The target was SecA from Bacillaceae, or possibly one domain of it, a subunit of the preprotein translocase that moves proteins across the bacterial membrane. The site was largely a surface of β-strands with adjoining loops, where aromatic and aliphatic side chains lay among histidines and lysines.

Target sequence: MFAVHFFEKKNLLLSQLLNRVPTEGEDLKIKGRKAKVTSVTNVDEKIVHVQVVVETVTKSKFVVDNAKKKKK

Starting nanobody (VHH): EVQLAESGGGLVEPGGSLRLSCAASGRTSRILVMGWGRQAPGKQRELVATITDDGEPAYVDSVKGRFTISRDNAKNTVYLQMNSLKPEDTAVYYCNADELTYSGRFPLSWGQGTQVTVSS

Predicted complex (target, then binder):
Amino acid sequence: MFAVHFFEKKNLLLSQLLNRVPTEGEDLKIKGRKAKVTSVTNVDEKIVHVQVVVETVTKSKFVVDNAKKKKK
Amino acid sequence: EVQLAESGGGLVEPGGSLRLSCAASGRTSRILVMGWGRQAPGKQRELVATITDDGEPAYVDSVKGRFTISRDNAKNTVYLQMNSLKPEDTAVYYCNADELTYSGRFPLSWGQGTQVTVSS
């Protein structure tokens, strides 16, 4: 069981207790929105920070297809 | 980084209740998540519950319906209300806090622990 804190940049989106840690590149749903894991940091044996990029209602599918581009 | 001080542990009979508190001091940053873990003798530390700064809780299945986490952001204090306690809940309970510093770092702090013993 891990505490997984999901961040978009410095914004905490969600904190969950999970049996597994998400992996880089994985597609997720966070509060009903699609997201992709960009990095995973183990802060502790049981506490993990996961950076994601979240699809917005106004984002185009082209932006999703170019998820490898790292925009600030 | 914050310093964490737990209180409220003790000896209680099965079916009883305890309320744990954990105050954070030395704050130079925003505390994003506070939570509780526990470690029973001979076992690894396990997570119990977390709560975000906007008040969203999460629990492990073994405590759902019996434990309630809450938080007072003005006091930087997290609470764990433990009801319907079982001998299996016997452990040292540790508070934790996950911060965001002004420099963009996310330091994690753990407290020293408070003993909870559930025994007839």

Residues are numbered sequentially along each chain, without an antibody numbering scheme. All structures and binding changes came from computation, and none was measured at the bench. Each variant was compared with its parent, the best design up to that point.

The first variant combined D54A in CDR2 with E99Y in CDR3, and their predicted effect was to strengthen binding. Neither position touched the target consistently, before or after. New contacts appeared elsewhere: the nanobody's V33, F106 and W110 settled against the target's L12, K10 and D44, respectively. Removing two acidic side chains may have acted indirectly, but the contribution of each could not be separated. This variant became the parent.

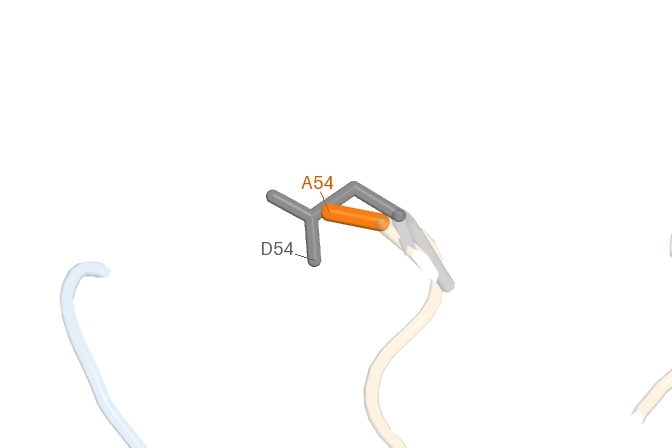
D54A, with no target residue near enough to draw; in the close-ups the old side chain is gray, the new one orange and target residues blue. In every panel, a dashed line is a polar contact in that particular model; some don't hold up in repeat predictions, and the text doesn't count them.

Under L108F, in CDR3, modelled binding was essentially unaffected. Leucine lay against the target's V43, D44 and I47, and phenylalanine met the same residues. This partly hydrophobic patch apparently accepted a ring without rewarding it, and the parent was kept.

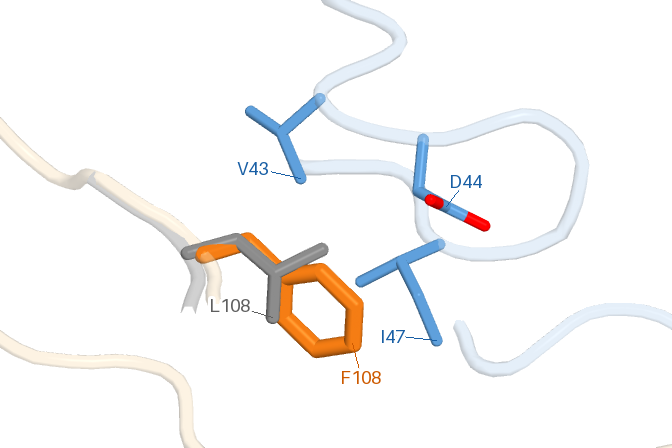
L108F beside the target's V43, D44 and I47.

With L100F, also in CDR3, predicted affinity fell. Leucine had only grazed the target's K10, whereas phenylalanine rested against it. However, the nanobody's F106 lost its own contact with K10, and W110 lost both its hydrogen bond and its packing with the target's D44. The ring may have competed with F106 for the lysine's aliphatic stem. The mutation was dropped.

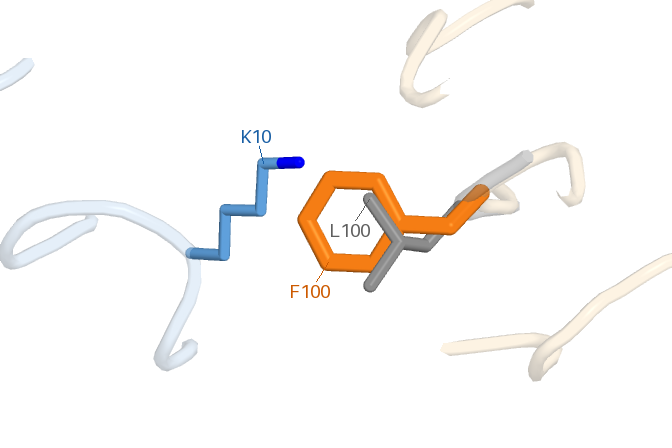
L100F next to the target's K10.

L100I, at the same position, was predicted to leave binding about as it was. Isoleucine also made fuller contact with the target's K10, this time without losses elsewhere. Touching that lysine more closely seemed to be worth little in itself, and leucine stayed.

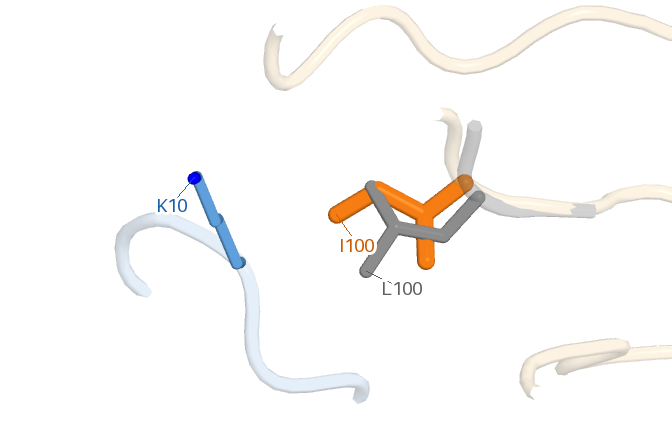
L100I and the target's K10.

Under D98Q, in CDR3, computed binding was much worse. Aspartate had hydrogen-bonded to the target's H5 and H49 and packed against H5. Glutamine kept both bonds but lost the packing, while the nanobody's V33 parted from the target's L12 and W110 lost its bond to the target's D44. I would infer that the histidine pair suited a short carboxylate, and that a longer, neutral amide reached them only at a cost to the surrounding fit. The parent was unchanged.

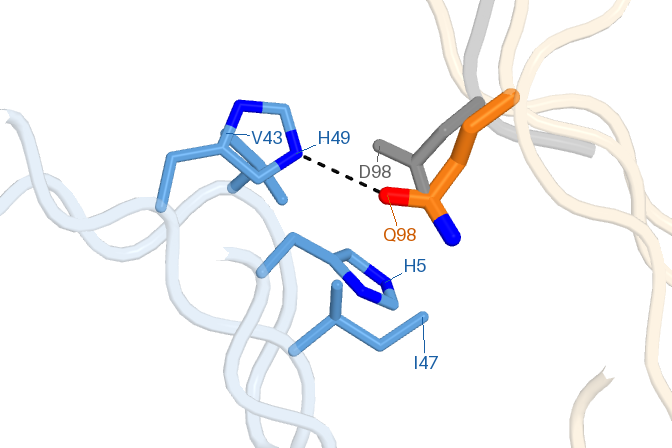
D98Q among the target's H5, V43, I47 and H49.

When the nanobody carried V33A, in CDR1, its predicted affinity rose sharply. Valine had touched the target's H5 and L12, and alanine retained only H5. The nanobody's D98 also stopped packing against H5. In exchange, neighbouring CDR1 residues engaged: R30 hydrogen-bonded to the target's N11 and the backbone of K10, and L32 reached the target's L12. The branched valine had probably held the loop off the surface, and a lone methyl group let it sit closer. V33A was carried forward.

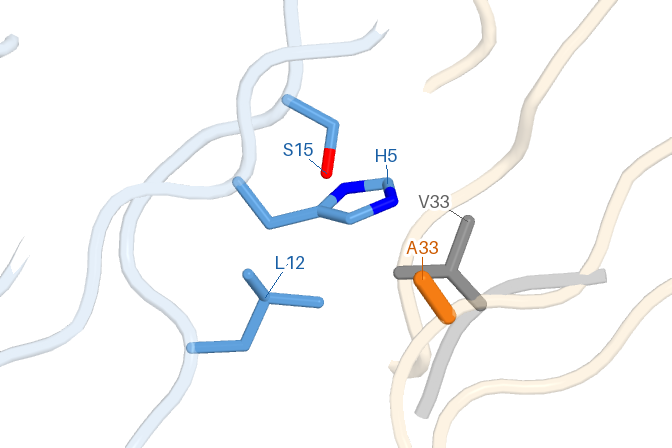
V33A with the target's H5, L12 and S15.

The modelled effect of P107R, in CDR3, was to strengthen binding. Neither proline nor arginine made a lasting contact with the target. The nanobody's framework L47 picked up the target's M1, but R30, L32 and A58 lost their respective contacts with the target's N11, L12 and L17. These exchanges did not explain the gain, though removing proline may have relaxed the loop. This became the new parent.

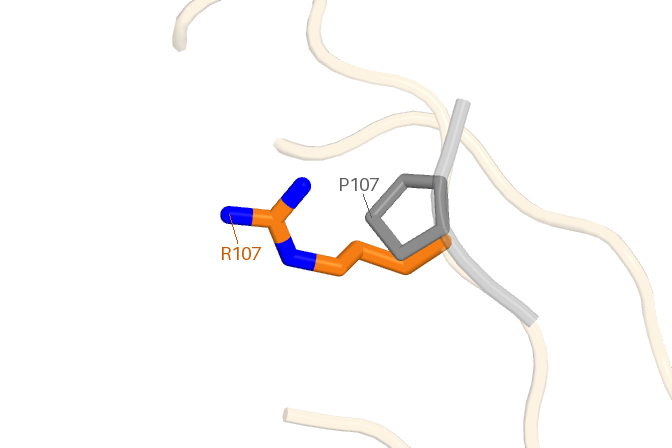
P107R, with no target residue close enough to be drawn.

Under T50N in CDR2 together with F106W in CDR3, predicted binding was far worse. Threonine had leaned on the target's L17, whereas asparagine hydrogen-bonded to its S15. Tryptophan kept phenylalanine's partners on the target, F7, K10 and H49. Elsewhere, the nanobody's R30 lost its bond to the target's K10 backbone, and both A33 and D98 lost their hold on the target's H5. This variant alone could not apportion the loss, and neither mutation was kept.

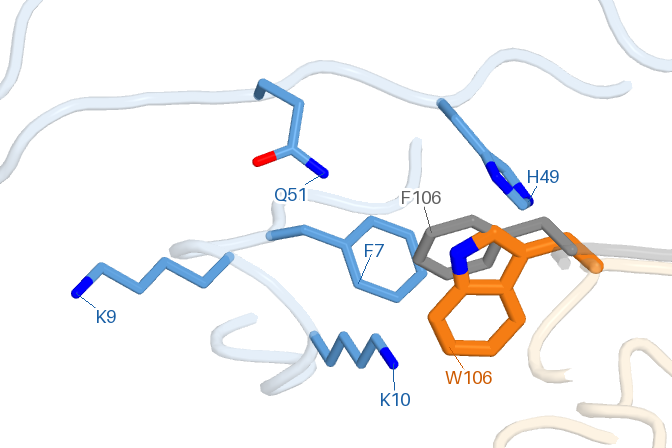
F106W surrounded by the target's F7, K9, K10, H49 and Q51.

With D53I, in CDR2, computed affinity dropped steeply. Aspartate had merely brushed the target's L12, and isoleucine found no stable partner. The nanobody's A33, L47 and T52 came away from the target's H5, M1 and S15, respectively. A cost this large from so marginal a contact suggested that aspartate helped shape CDR2, as it often does in turns. It was retained.

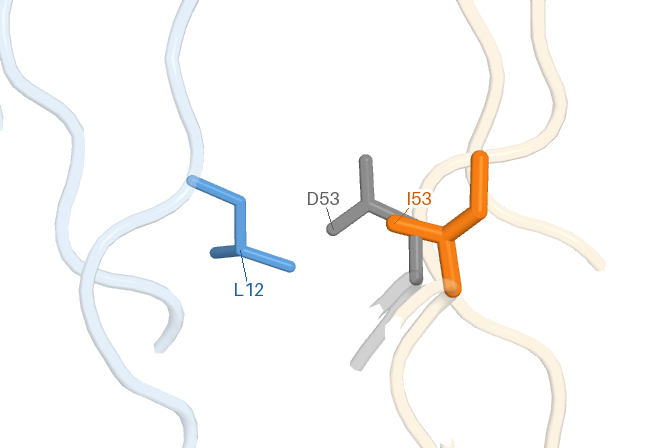
D53I near the target's L12.

Pairing L32V in CDR1 with L108F was predicted to weaken binding. Valine still met the target's F7, and phenylalanine still covered its V43, D44 and I47. The nanobody's L47 and W110 gained packing with the target's I47 and D44, but A33, L47 and T52 lost the target's H5, M1 and S15. Since L108F alone had been neutral, the shorter valine was the likelier cause, although that comparison came from an earlier parent. The pair was discarded.

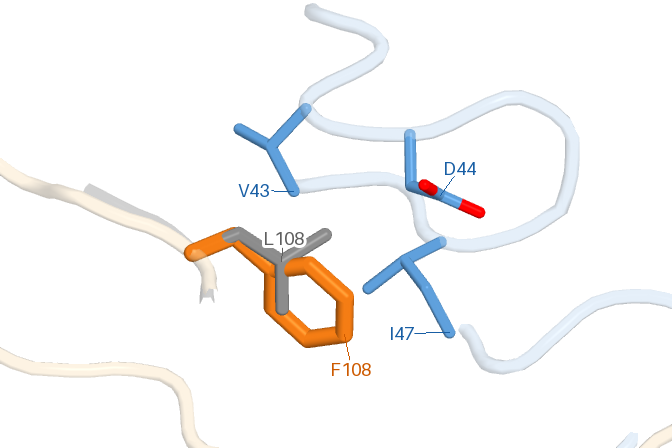
L108F against the target's V43, D44 and I47.

Under R30S in CDR1 plus F106Y, modelled binding was much poorer. In the parent, arginine bonded to the backbone of the target's K10, and phenylalanine lay against its F7, K10 and H49. The variant could not be placed reliably on the target, so there were no new contacts to read. Either the shortened side chain or the added hydroxyl could have been responsible, and the parent stood.

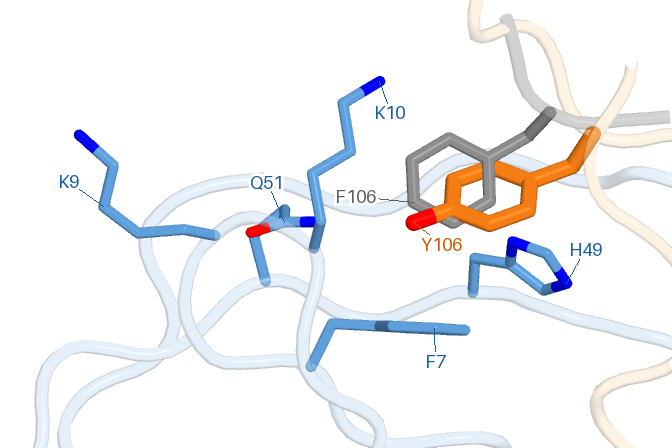
F106Y with the target's F7, K9, K10, H49 and Q51.

On introducing T52L into CDR2, expected affinity fell a long way. Threonine had fitted against the target's L12 and S15, a half-apolar, half-polar spot that plausibly suited its methyl and hydroxyl. Leucine gave no trustworthy model of the complex, so crowding was only a guess. Threonine stayed.

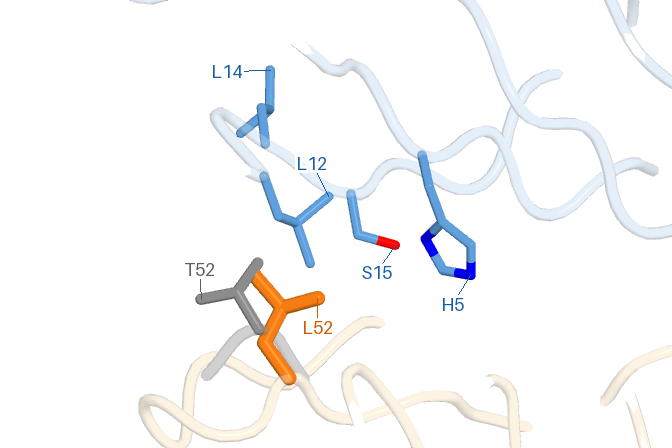
T52L beside the target's H5, L12, L14 and S15.

The predicted effect of D53K with D98G was to weaken binding greatly. The nanobody's D53 had been in glancing contact with the target's L12, while D98 bonded to both target histidines and lay against H49. No dependable binding mode emerged for the variant. Glycine could not supply those side-chain bonds, but replacing either aspartate had already been costly, so neither mutation could take all the blame. Both were dropped.

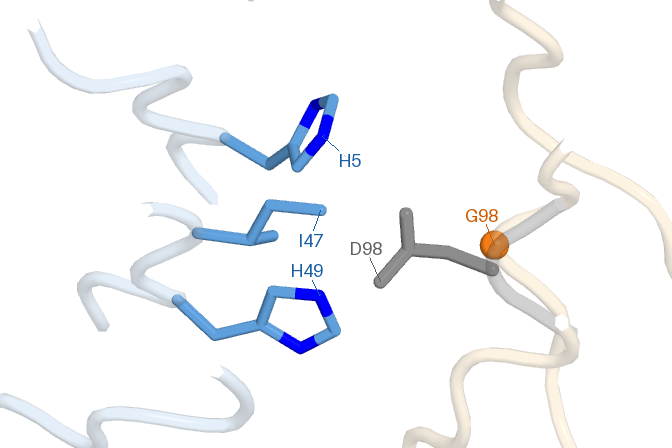
D98G facing the target's H5, I47 and H49.

Under D53V, computed binding was far worse. Valine gave up aspartate's light touch on the target's L12. Although the nanobody's A58 regained the target's L17, the contacts with the target's H5, M1 and S15 that D53I had lost disappeared again. The repetition supported a structural role for aspartate, which remained in place.

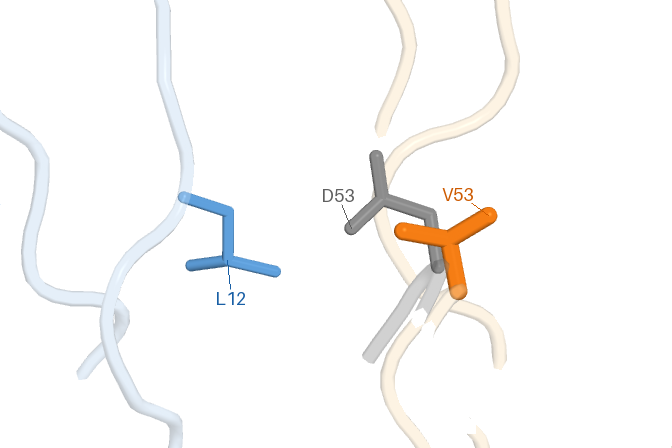
D53V and the target's L12.

With G104D, in CDR3, predicted affinity held roughly steady. Glycine hydrogen-bonded to the target's K10 through its own backbone, and aspartate preserved that bond. A main-chain interaction can tolerate a new side chain, and the carboxylate formed no salt bridge with the lysine. The parent was kept.

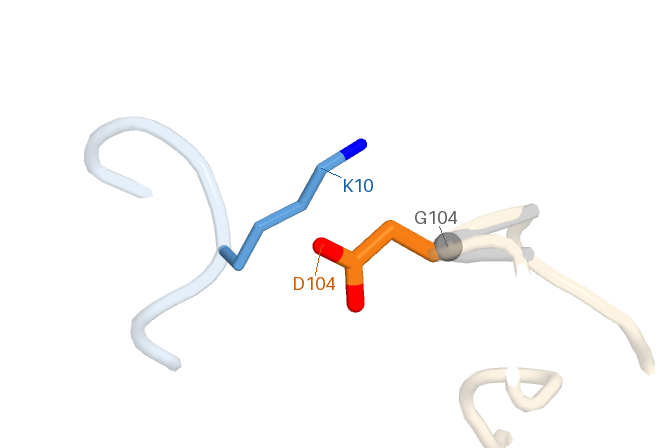
G104D alongside the target's K10.

F106W on its own was predicted to weaken binding severely. Tryptophan stayed against the target's F7 and H49 but lost K10, while the nanobody's T50 gained a contact with the target's H5. The mutation was thus costly even without T50N. Every variant that enlarged this ring had fared much worse, suggesting a space closely matched to phenylalanine. It was not adopted.

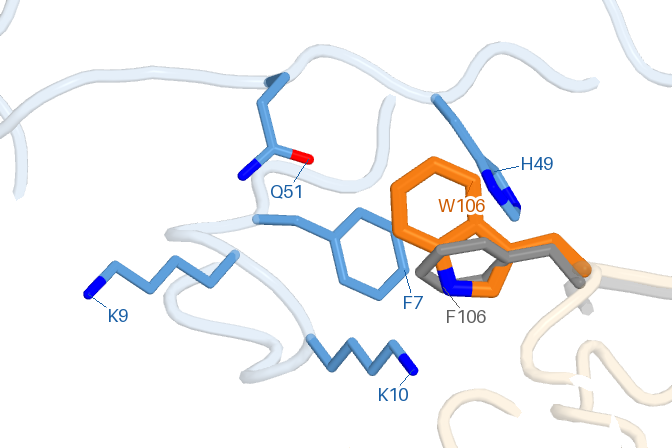
F106W amid the target's F7, K9, K10, H49 and Q51.

The best design overall therefore carried V33A, D54A, E99Y and P107R. It was predicted to bind far better than the starting nanobody, with a confidently modelled interface.

Final sequence: EVQLAESGGGLVEPGGSLRLSCAASGRTSRILAMGWGRQAPGKQRELVATITDAGEPAYVDSVKGRFTISRDNAKNTVYLQMNSLKPEDTAVYYCNADYLTYSGRFRLSWGQGTQVTVSS

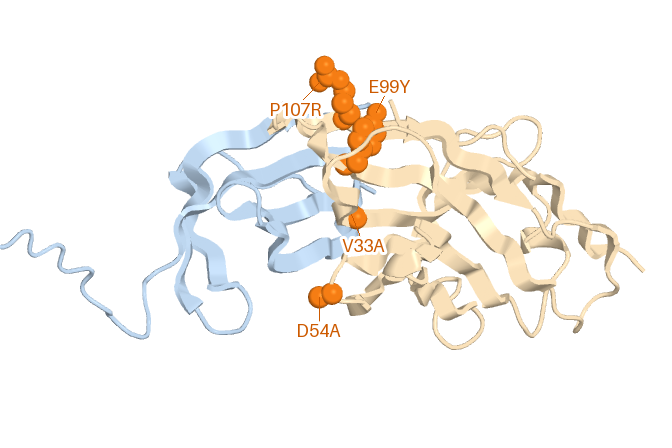
The final complex, with the target pale blue, the nanobody pale orange and the side chains that differ from the start as orange spheres.

For this target, the predictions favored a close fit around its H5, F7 and H49. On the nanobody, that meant a small alanine at 33, an aspartate at 98 to bridge the histidines, phenylalanine at 106 and probably leucine at 32. CDR2 did best with threonine at 52 and aspartate at 53. Around this core, the nanobody's R30 and G104 bonded to the target's K10, E56 formed a salt bridge with the target's K31, and framework L47 and W110 held the target's N-terminal residues and D44, although E56, L47 and W110 were never varied. Position 108 accepted leucine or phenylalanine, 100 leucine or isoleucine, and 104 glycine or aspartate. Away from direct contact, the predictions preferred arginine at 107 and the combination of A54 and Y99. They argued against added bulk at 33, 52, 100 and 106, and against replacing the aspartate at either 53 or 98.